How does a small protein hold on to a surface that is both oily and charged? The site on AcuB, a putative acetoin utilization protein from Gammaproteobacteria, mixes leucines, isoleucines and aromatic rings with lysines and arginines. A binder has to cover the greasy side chains while leaving the charges water or a partner.

The target sequence: MKIEDLMSKNVITVHIDDRLIKVKELFEKNSFHHLMVINDKGELAAVISDRDYTKAIHPNIDKPSATVKDLATLNKRVHQIVKREAVVIAEHASLKAVIQMFYENKISCLPVVDSNKRPVGVISWRDILKWLYEKANKQ

The starting minibinder, 92 residues long: NDLAELIKLIMQLEEEDDPDVLDEIYKKALKVLKKAKGYFENEKDYNFMYNAFIGYRDDKLEYLKNGDEENLDHDEALALVAAAFIKAVLAQ

The predicted pose of the binder on its target:
């Protein structure tokens, strides 16, 4: 019952000084809905959702009618759209602690960090439900 | 095996956007939730889960009927339902 066994280890990050064009490319290339934001030390600083990204850019960005001014919204840097500190949990935290964090913060996923605050995974309530489903089917 | 069925239905609620299919899933999930009452440690936890589920259903149905509301409370409501269920099952 270790969270390391439940979490996704496919960690995709951006730097706080990266431009939104990189964020756009990562969301388009991948099926995930959140990106982890790191600082110069490699520490987790924030989480960006696809929704945070969409709110920050011009709605015409993908249309042929997009102007140079519309496209310039992609030049914004990641730190300019991050407004909250990330809610995170330690790599060796108990499953109980993870559940409490989901409950208290009403969040769907939780970045997992090591002792140096570097992201090592992401755990979601869906990961826990899948594990419970497997256990329930074993009878 | 009501616990496993409820888990499956909760996960389907996140993936479904068709209002008619979603309503069918809600009805099934509510029936199974009532049958699963014995898996909850006490009635307080069960009532909390039940109320969270009703709140989620109401938010989701309102969103689908009214179109593109900017408020994403339905995602938070589903997260709360999932957390409440997990907490109750793990007896914490």
């Amino acid at each position: 019952m270790k969270i390391e066994d439940l979490m996704s280890k496919n960690v995709i990050t951006v730097h706080i000084d990266d431009r939104l064009i990189k964020v756009k490319e990562l969301f388009e290339k991948n099926s995930f809905h959140h990106l982890m934001v790191i600082n110069d030390k490699g520490e987790l600083a924030a989480v960006i959702s696809d929704r945070d990204y969409t709110k920050a850019i011009h709605p015409n960005i993908d249309k042929p009618s997009a102007t140079v001014k519309d496209l310039a919204t992609l030049n914004k840097r990641v730190h300019q759209i991050v407004k909250r500190e990330a809610v995170v949990i330690a790599e060796h935290a108990s499953l109980k602690a993870v559940i409490q964090m989901f409950y208290e913060n009403k969040i769907s996923c939780l970045p997992v960090v090591d002792s140096n605050k570097r992201p090592v995974g992401v755990i979601s309530w869906r990961d826990i439900l899948k594990w419970l489903y497997e256990k329930a089917n074993k009878q | 095996n009501d616990l496993a069925e409820l888990i499956k239905l909760i996960m389907q609620l996140e993936e479904e956007d068709d209002p008619d299919v979603l309503d069918e899933i809600y009805k099934k999930a509510l029936k199974v939730l009532k049958k699963a009452k014995g898996y909850f440690e006490n009635e307080k936890d069960y009532n909390f889960m039940y109320n969270a589920f009703i709140g989620y259903r109401d938010d989701k149905l309102e969103y689908l009927k009214n179109g593109d509301e900017e408020n994403l409370d339905h995602d938070e409501a589903l997260a709360l339902v999932a957390a409440a269920f997990i907490k109750a099952v793990l007896a914490q």

Structures and outcomes alike are computed: a prediction, rather than an experiment, decides each comparison. Every change is made to the best binder so far, the incumbent.

## Design 1: position 82

With A to V at position 82, binding is expected to increase relative to the starting design. Both side chains rest against target W125 from helix 4, and valine probably covers the ring better. The pose also shifts: binder A4, K8 and I10 gain contacts, while E14 loses target W125 and R126, and binder F48 leaves target Y103. V82 carries forward.

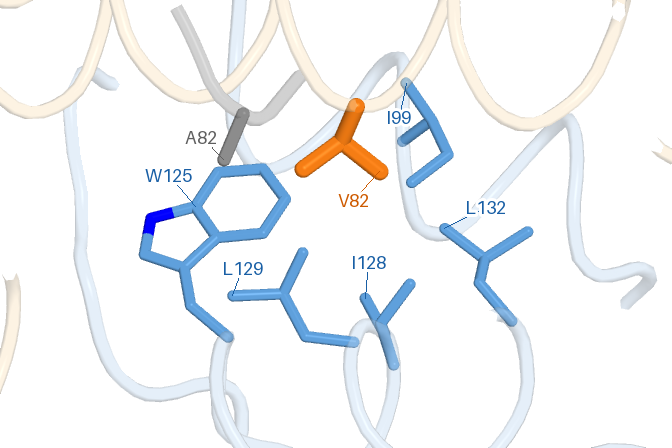
A to V at position 82, with the old side chain gray, the new one orange, and target residues including W125 and L129 blue. Each close-up shows one of several predicted models, with close polar atoms joined by dashes; the text goes by what most predictions agree on, which may be fewer bonds.

## Design 2: position 86

For I to V at position 86, predicted affinity declines sharply. The helix 4 isoleucine reaches target L95, I99 and L132, whereas valine misses L95. The binder shifts, trading several helix 1 contacts for others. In this background, the shorter side chain seems to seat the helix less well. The incumbent stays.

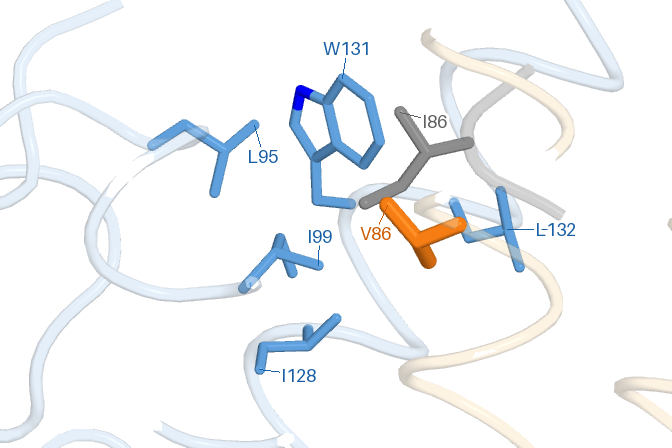
I to V at position 86, among target L95, I99 and L132.

## Design 3: position 85

What happens with F to Y at position 85 is that modelled binding goes far down. Binder F85, on helix 4, lies against target L129 and L132, and the variant cannot be placed reliably. The added hydroxyl may be costly to bury beside leucines, whose side chains offer no hydrogen bond.

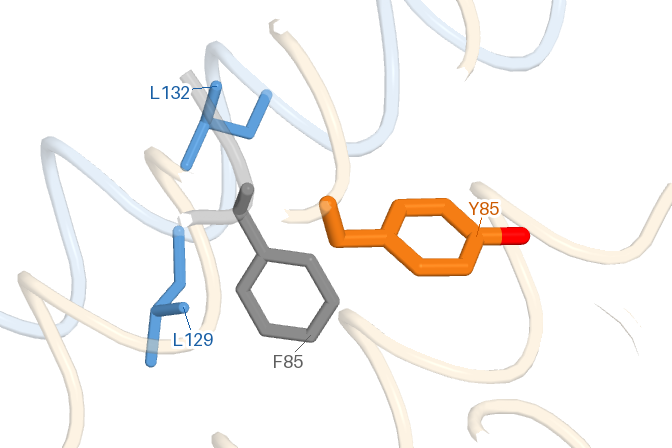
F to Y at position 85, laid onto the incumbent's pose beside target L129 and L132.

## Design 4: positions 8 and 89

With K to Y at position 8 and V to E at position 89, binding is expected to decrease greatly. In the incumbent, K8 on helix 1 touches target Y133, and V89 on helix 4 meets target L132 and K135. No dependable pose emerges for the variant. A charge pressed against leucine is a plausible cause, but the two changes are not separated.

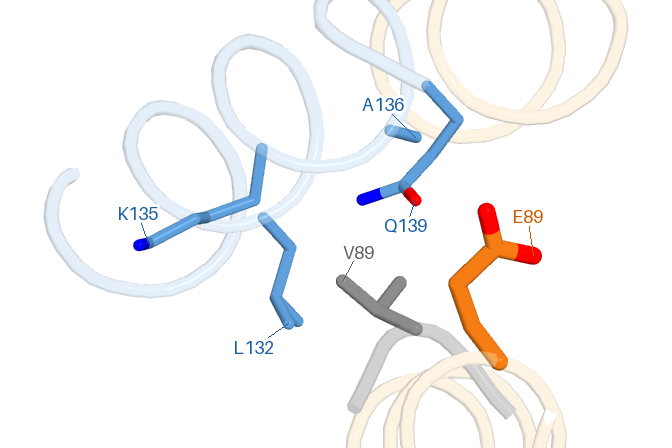
V to E at position 89, laid onto the incumbent's pose near target L132 and K135.

## Design 5: position 8

For K to R at position 8, predicted affinity holds steady. Arginine leans on target Y133 as lysine does, probably because both offer the ring a hydrocarbon stem. A salt bridge appears between binder D73 and target K106 without a clear benefit, and K8 stays.

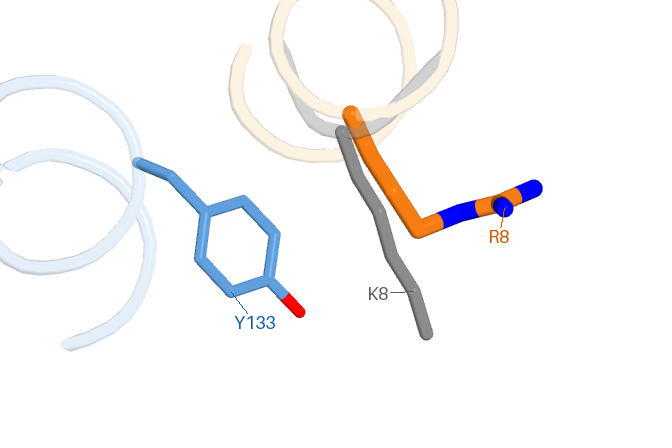
K to R at position 8, beside target Y133.

## Design 6: position 7

Change I to W at position 7, and computed binding goes down steeply. Binder I7 nestles against target L129, L132 and Y133 from helix 1. The variant has no trustworthy pose, which suggests that the broad, rigid indole cannot fit where isoleucine does.

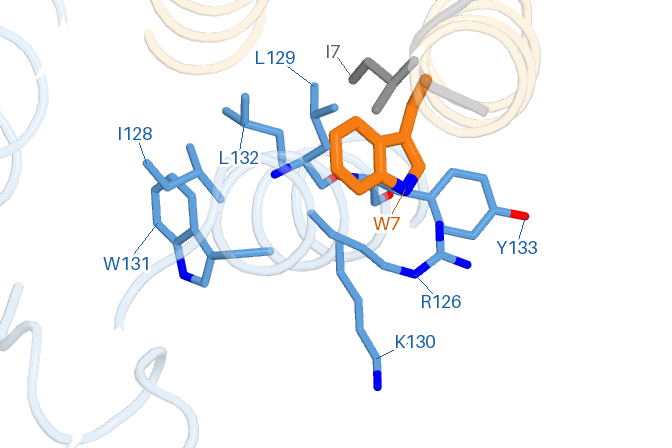
I to W at position 7, laid onto the incumbent's pose among target L129, L132 and Y133.

## Design 7: position 7

With I to V at position 7, binding is expected to fall far below the incumbent's. Valine is just one carbon smaller, yet the binder can no longer be placed with confidence against target L129, L132 and Y133. Since larger and smaller hydrophobes both fare badly, shape appears to matter here as well as greasiness.

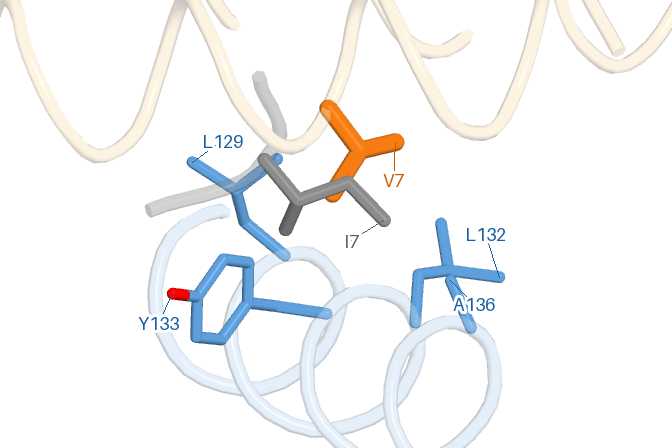
I to V at position 7, with target L129, L132, Y133 and A136.

## Design 8: position 11

For M to D at position 11, predicted affinity declines heavily. Binder M11 stretches from helix 1 across target L129 and K130, and the variant's placement is uncertain. Aspartate might seem a good partner for the lysine, but it probably strips cover from the leucine and puts a charge beside it.

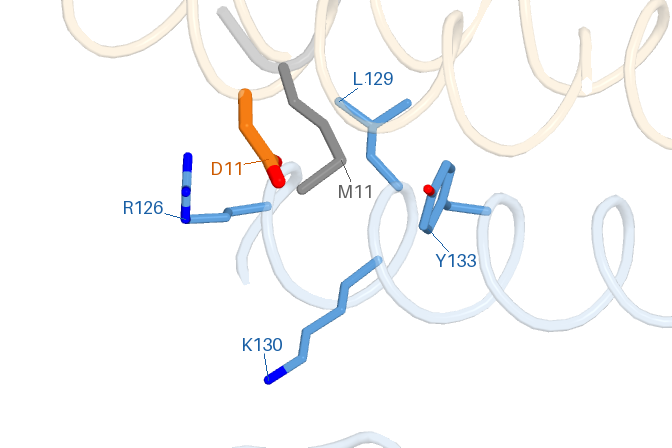
M to D at position 11, laid onto the incumbent's pose near target L129 and K130.

## Design 9: position 76

What happens with E to S at position 76 is that modelled binding stays put. The helix 4 glutamate touches target Y103 and hydrogen bonds to it. Serine keeps the contact and bonds to that tyrosine's backbone, so a negative charge seems dispensable. The incumbent is unchanged.

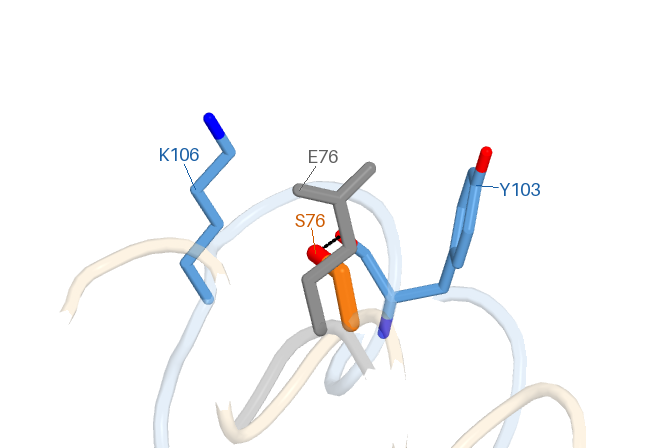
E to S at position 76, beside target Y103 and K106.

## Design 10: positions 4 and 15

Once A to I at position 4 and E to S at position 15 are made, binding is expected to decrease sharply. On helix 1, A4 sits against target Y133 and A136, while E15 forms a salt bridge with target R126. The variant yields no reliable pose. Crowding at position 4, the loss of the charge pair, or both could be responsible.

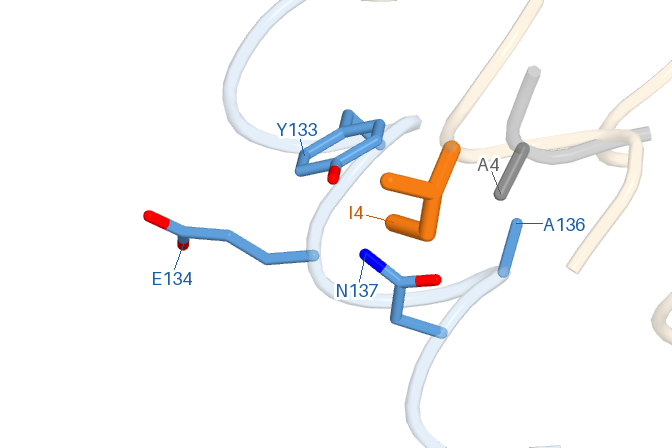
A to I at position 4, laid onto the incumbent's pose near target Y133, A136 and N137.

## Design 11: positions 76 and 85

For E to Q at position 76 with F to L at position 85, predicted affinity improves. Binder Q76 rests on target Y103, hydrogen bonds to its backbone and also reaches K106, which binder L72 leaves. Binder L85 keeps target L132 but gives up L129. A neutral amide may suit the backbone, and leucine may fit more easily than a ring, but neither change can take the credit alone. Both carry forward.

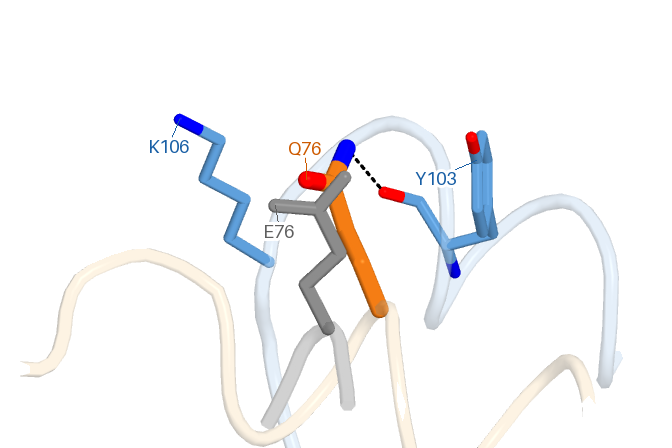
E to Q at position 76, beside target Y103 and K106.

## Design 12: position 75

Change D to L at position 75, and computed binding goes up. Both residues reach from helix 4 to the target loop of K106, I107 and S108, although leucine gives up aspartate's hydrogen bond to target W125. Burying a hydrophobe there in place of a charge probably outweighs that loss. Binder E14 also regains target W125, and binder E69 pairs with target K55. L75 joins the incumbent.

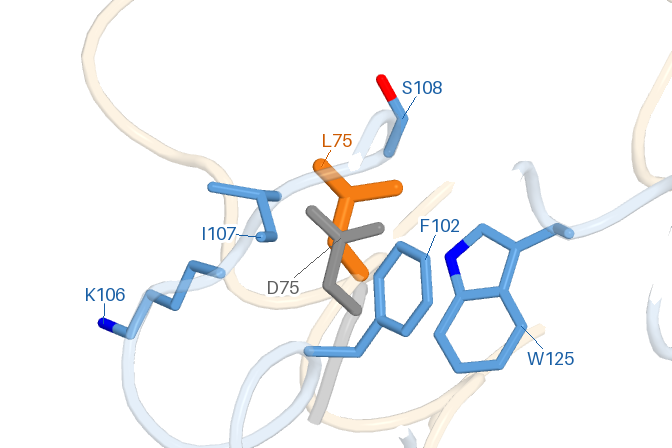
D to L at position 75, with target K106, I107, S108 and W125.

## Design 13: position 69

With E to D at position 69, binding is expected to stay level with the incumbent. From a binder loop, glutamate forms a salt bridge with target K55, and aspartate engages R51 as well. Competition from water may explain why the extra pairing adds so little. E69 stays.

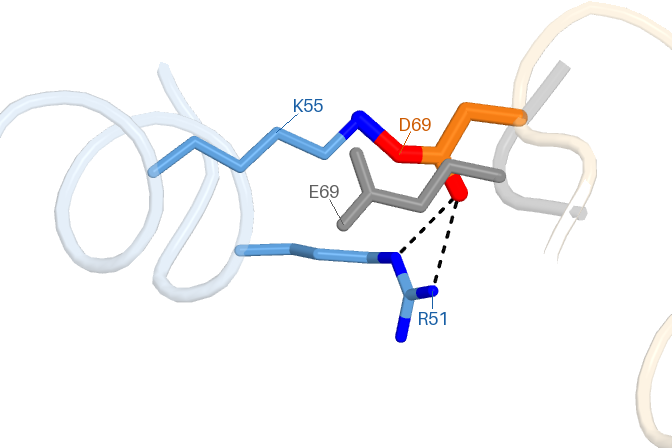
E to D at position 69, beside target R51 and K55.

## Design 14: positions 10 and 73

For I to V at position 10 with D to L at position 73, predicted affinity holds steady. On helix 1, V10 still meets target L129. On helix 4, L73 only grazes target K106, where aspartate makes a salt bridge. That bridge looks expendable, unless the changes offset each other. Neither is kept.

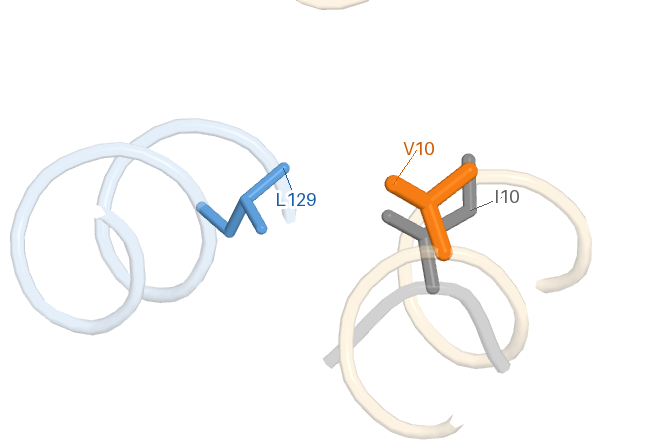
I to V at position 10, beside target L129.

## Design 15: position 72

What happens with L to M at position 72 is that modelled binding stays put. Either helix 4 side chain lies against target K106, whose flexible stem can presumably adapt to both shapes. The incumbent keeps L72.

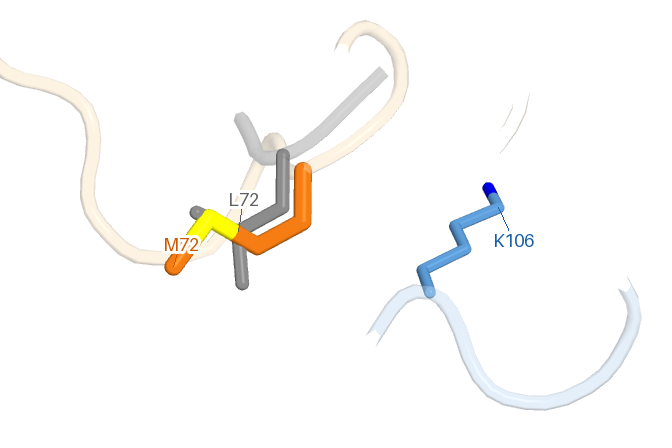
L to M at position 72, beside target K106.

## Design 16: positions 12 and 86

With Q to K at position 12 and I to V at position 86, binding is expected to stay level. Position 12, on helix 1, has no lasting target contact in either form. Binder V86 keeps target L95 and L132 but loses I99, which binder V82 picks up, while binder L85 gains contact with target L132.

These neighbors may compensate for a shortening that is costly in design 2, though a contribution from K12 cannot be excluded. Neither change carries forward.

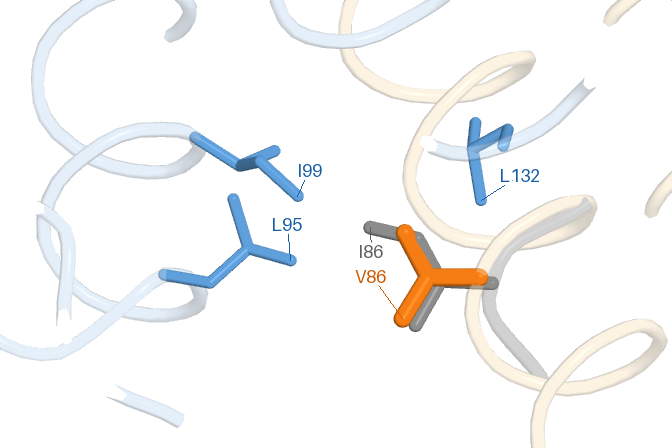
I to V at position 86, with target L95, I99 and L132.

## Design 17: position 15

For E to M at position 15, predicted affinity is about the same. This helix 1 residue swaps its salt bridge with target R126 for packing against the same arginine, apparently an even trade. E15 stays.

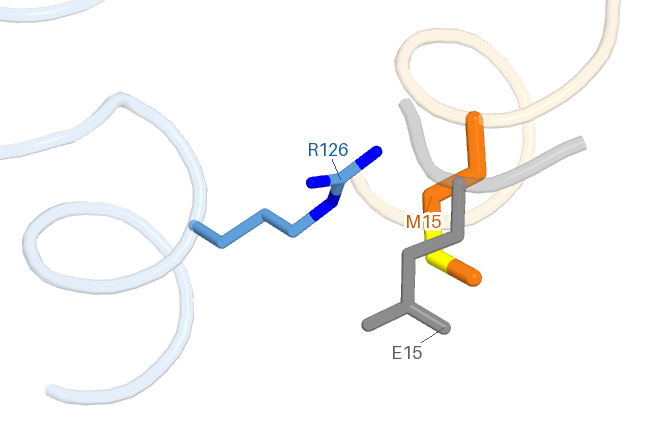
E to M at position 15, beside target R126.

## Design 18: position 8

Change K to V at position 8, and computed binding stays where it is. Valine still touches target Y133, so the contact seems not to need a positive charge. Binder A4 loses target A136 and N137, while binder L85 and V89 gain target L132 and A136, respectively. The incumbent stands.

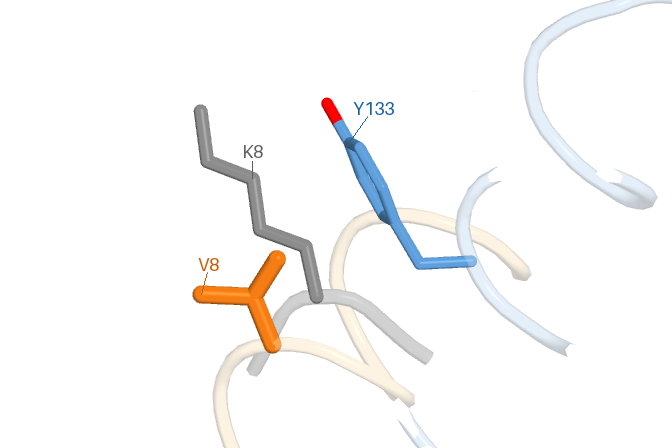
K to V at position 8, beside target Y133.

## What the predictions favor

The best binder overall is design 12, which is predicted to bind far better than the start and has a confidently modelled interface. It carries D to L at position 75, E to Q at position 76, A to V at position 82 and F to L at position 85, all on helix 4.

Its sequence: NDLAELIKLIMQLEEEDDPDVLDEIYKKALKVLKKAKGYFENEKDYNFMYNAFIGYRDDKLEYLKNGDEENLDHLQALALVVAALIKAVLAQ

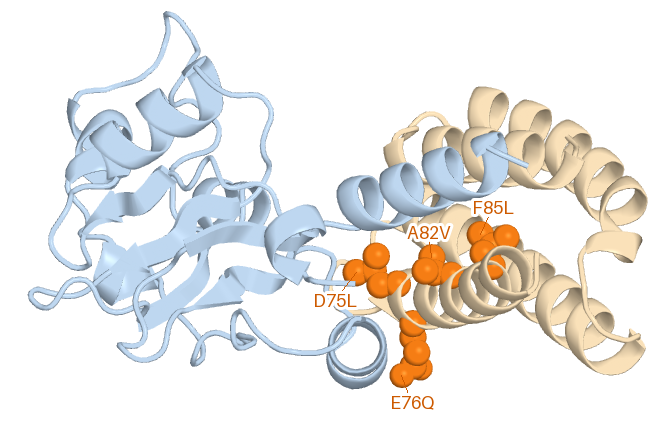
The whole final complex, with the target pale blue, the binder pale orange and the side chains that differ from the start as orange spheres.

The predictions favor a closely fitted hydrophobic face built from binder helices 1 and 4. On helix 1, that means isoleucine at 7 and methionine at 11, covering the target helix around L129. On helix 4, it means aliphatic side chains: leucine at 75 against the target loop, valine at 82 on target W125, and isoleucine at 86 against target L95, I99 and L132. Valine at 86 is tolerated in only one of the two settings tried.

The surrounding positions allow more choice. Position 76 accepts several polar side chains that hydrogen bond to target Y103, and position 8 takes lysine, arginine or valine. Adding or replacing salt bridges at 69, 73 or 15 can leave predicted binding level.

What the predictions disfavor is resizing position 7, putting aspartate at 11 or adding a hydroxyl to the ring at 85. Bulk at 4 and charge at 89 also deserve caution, though each appears only alongside another change.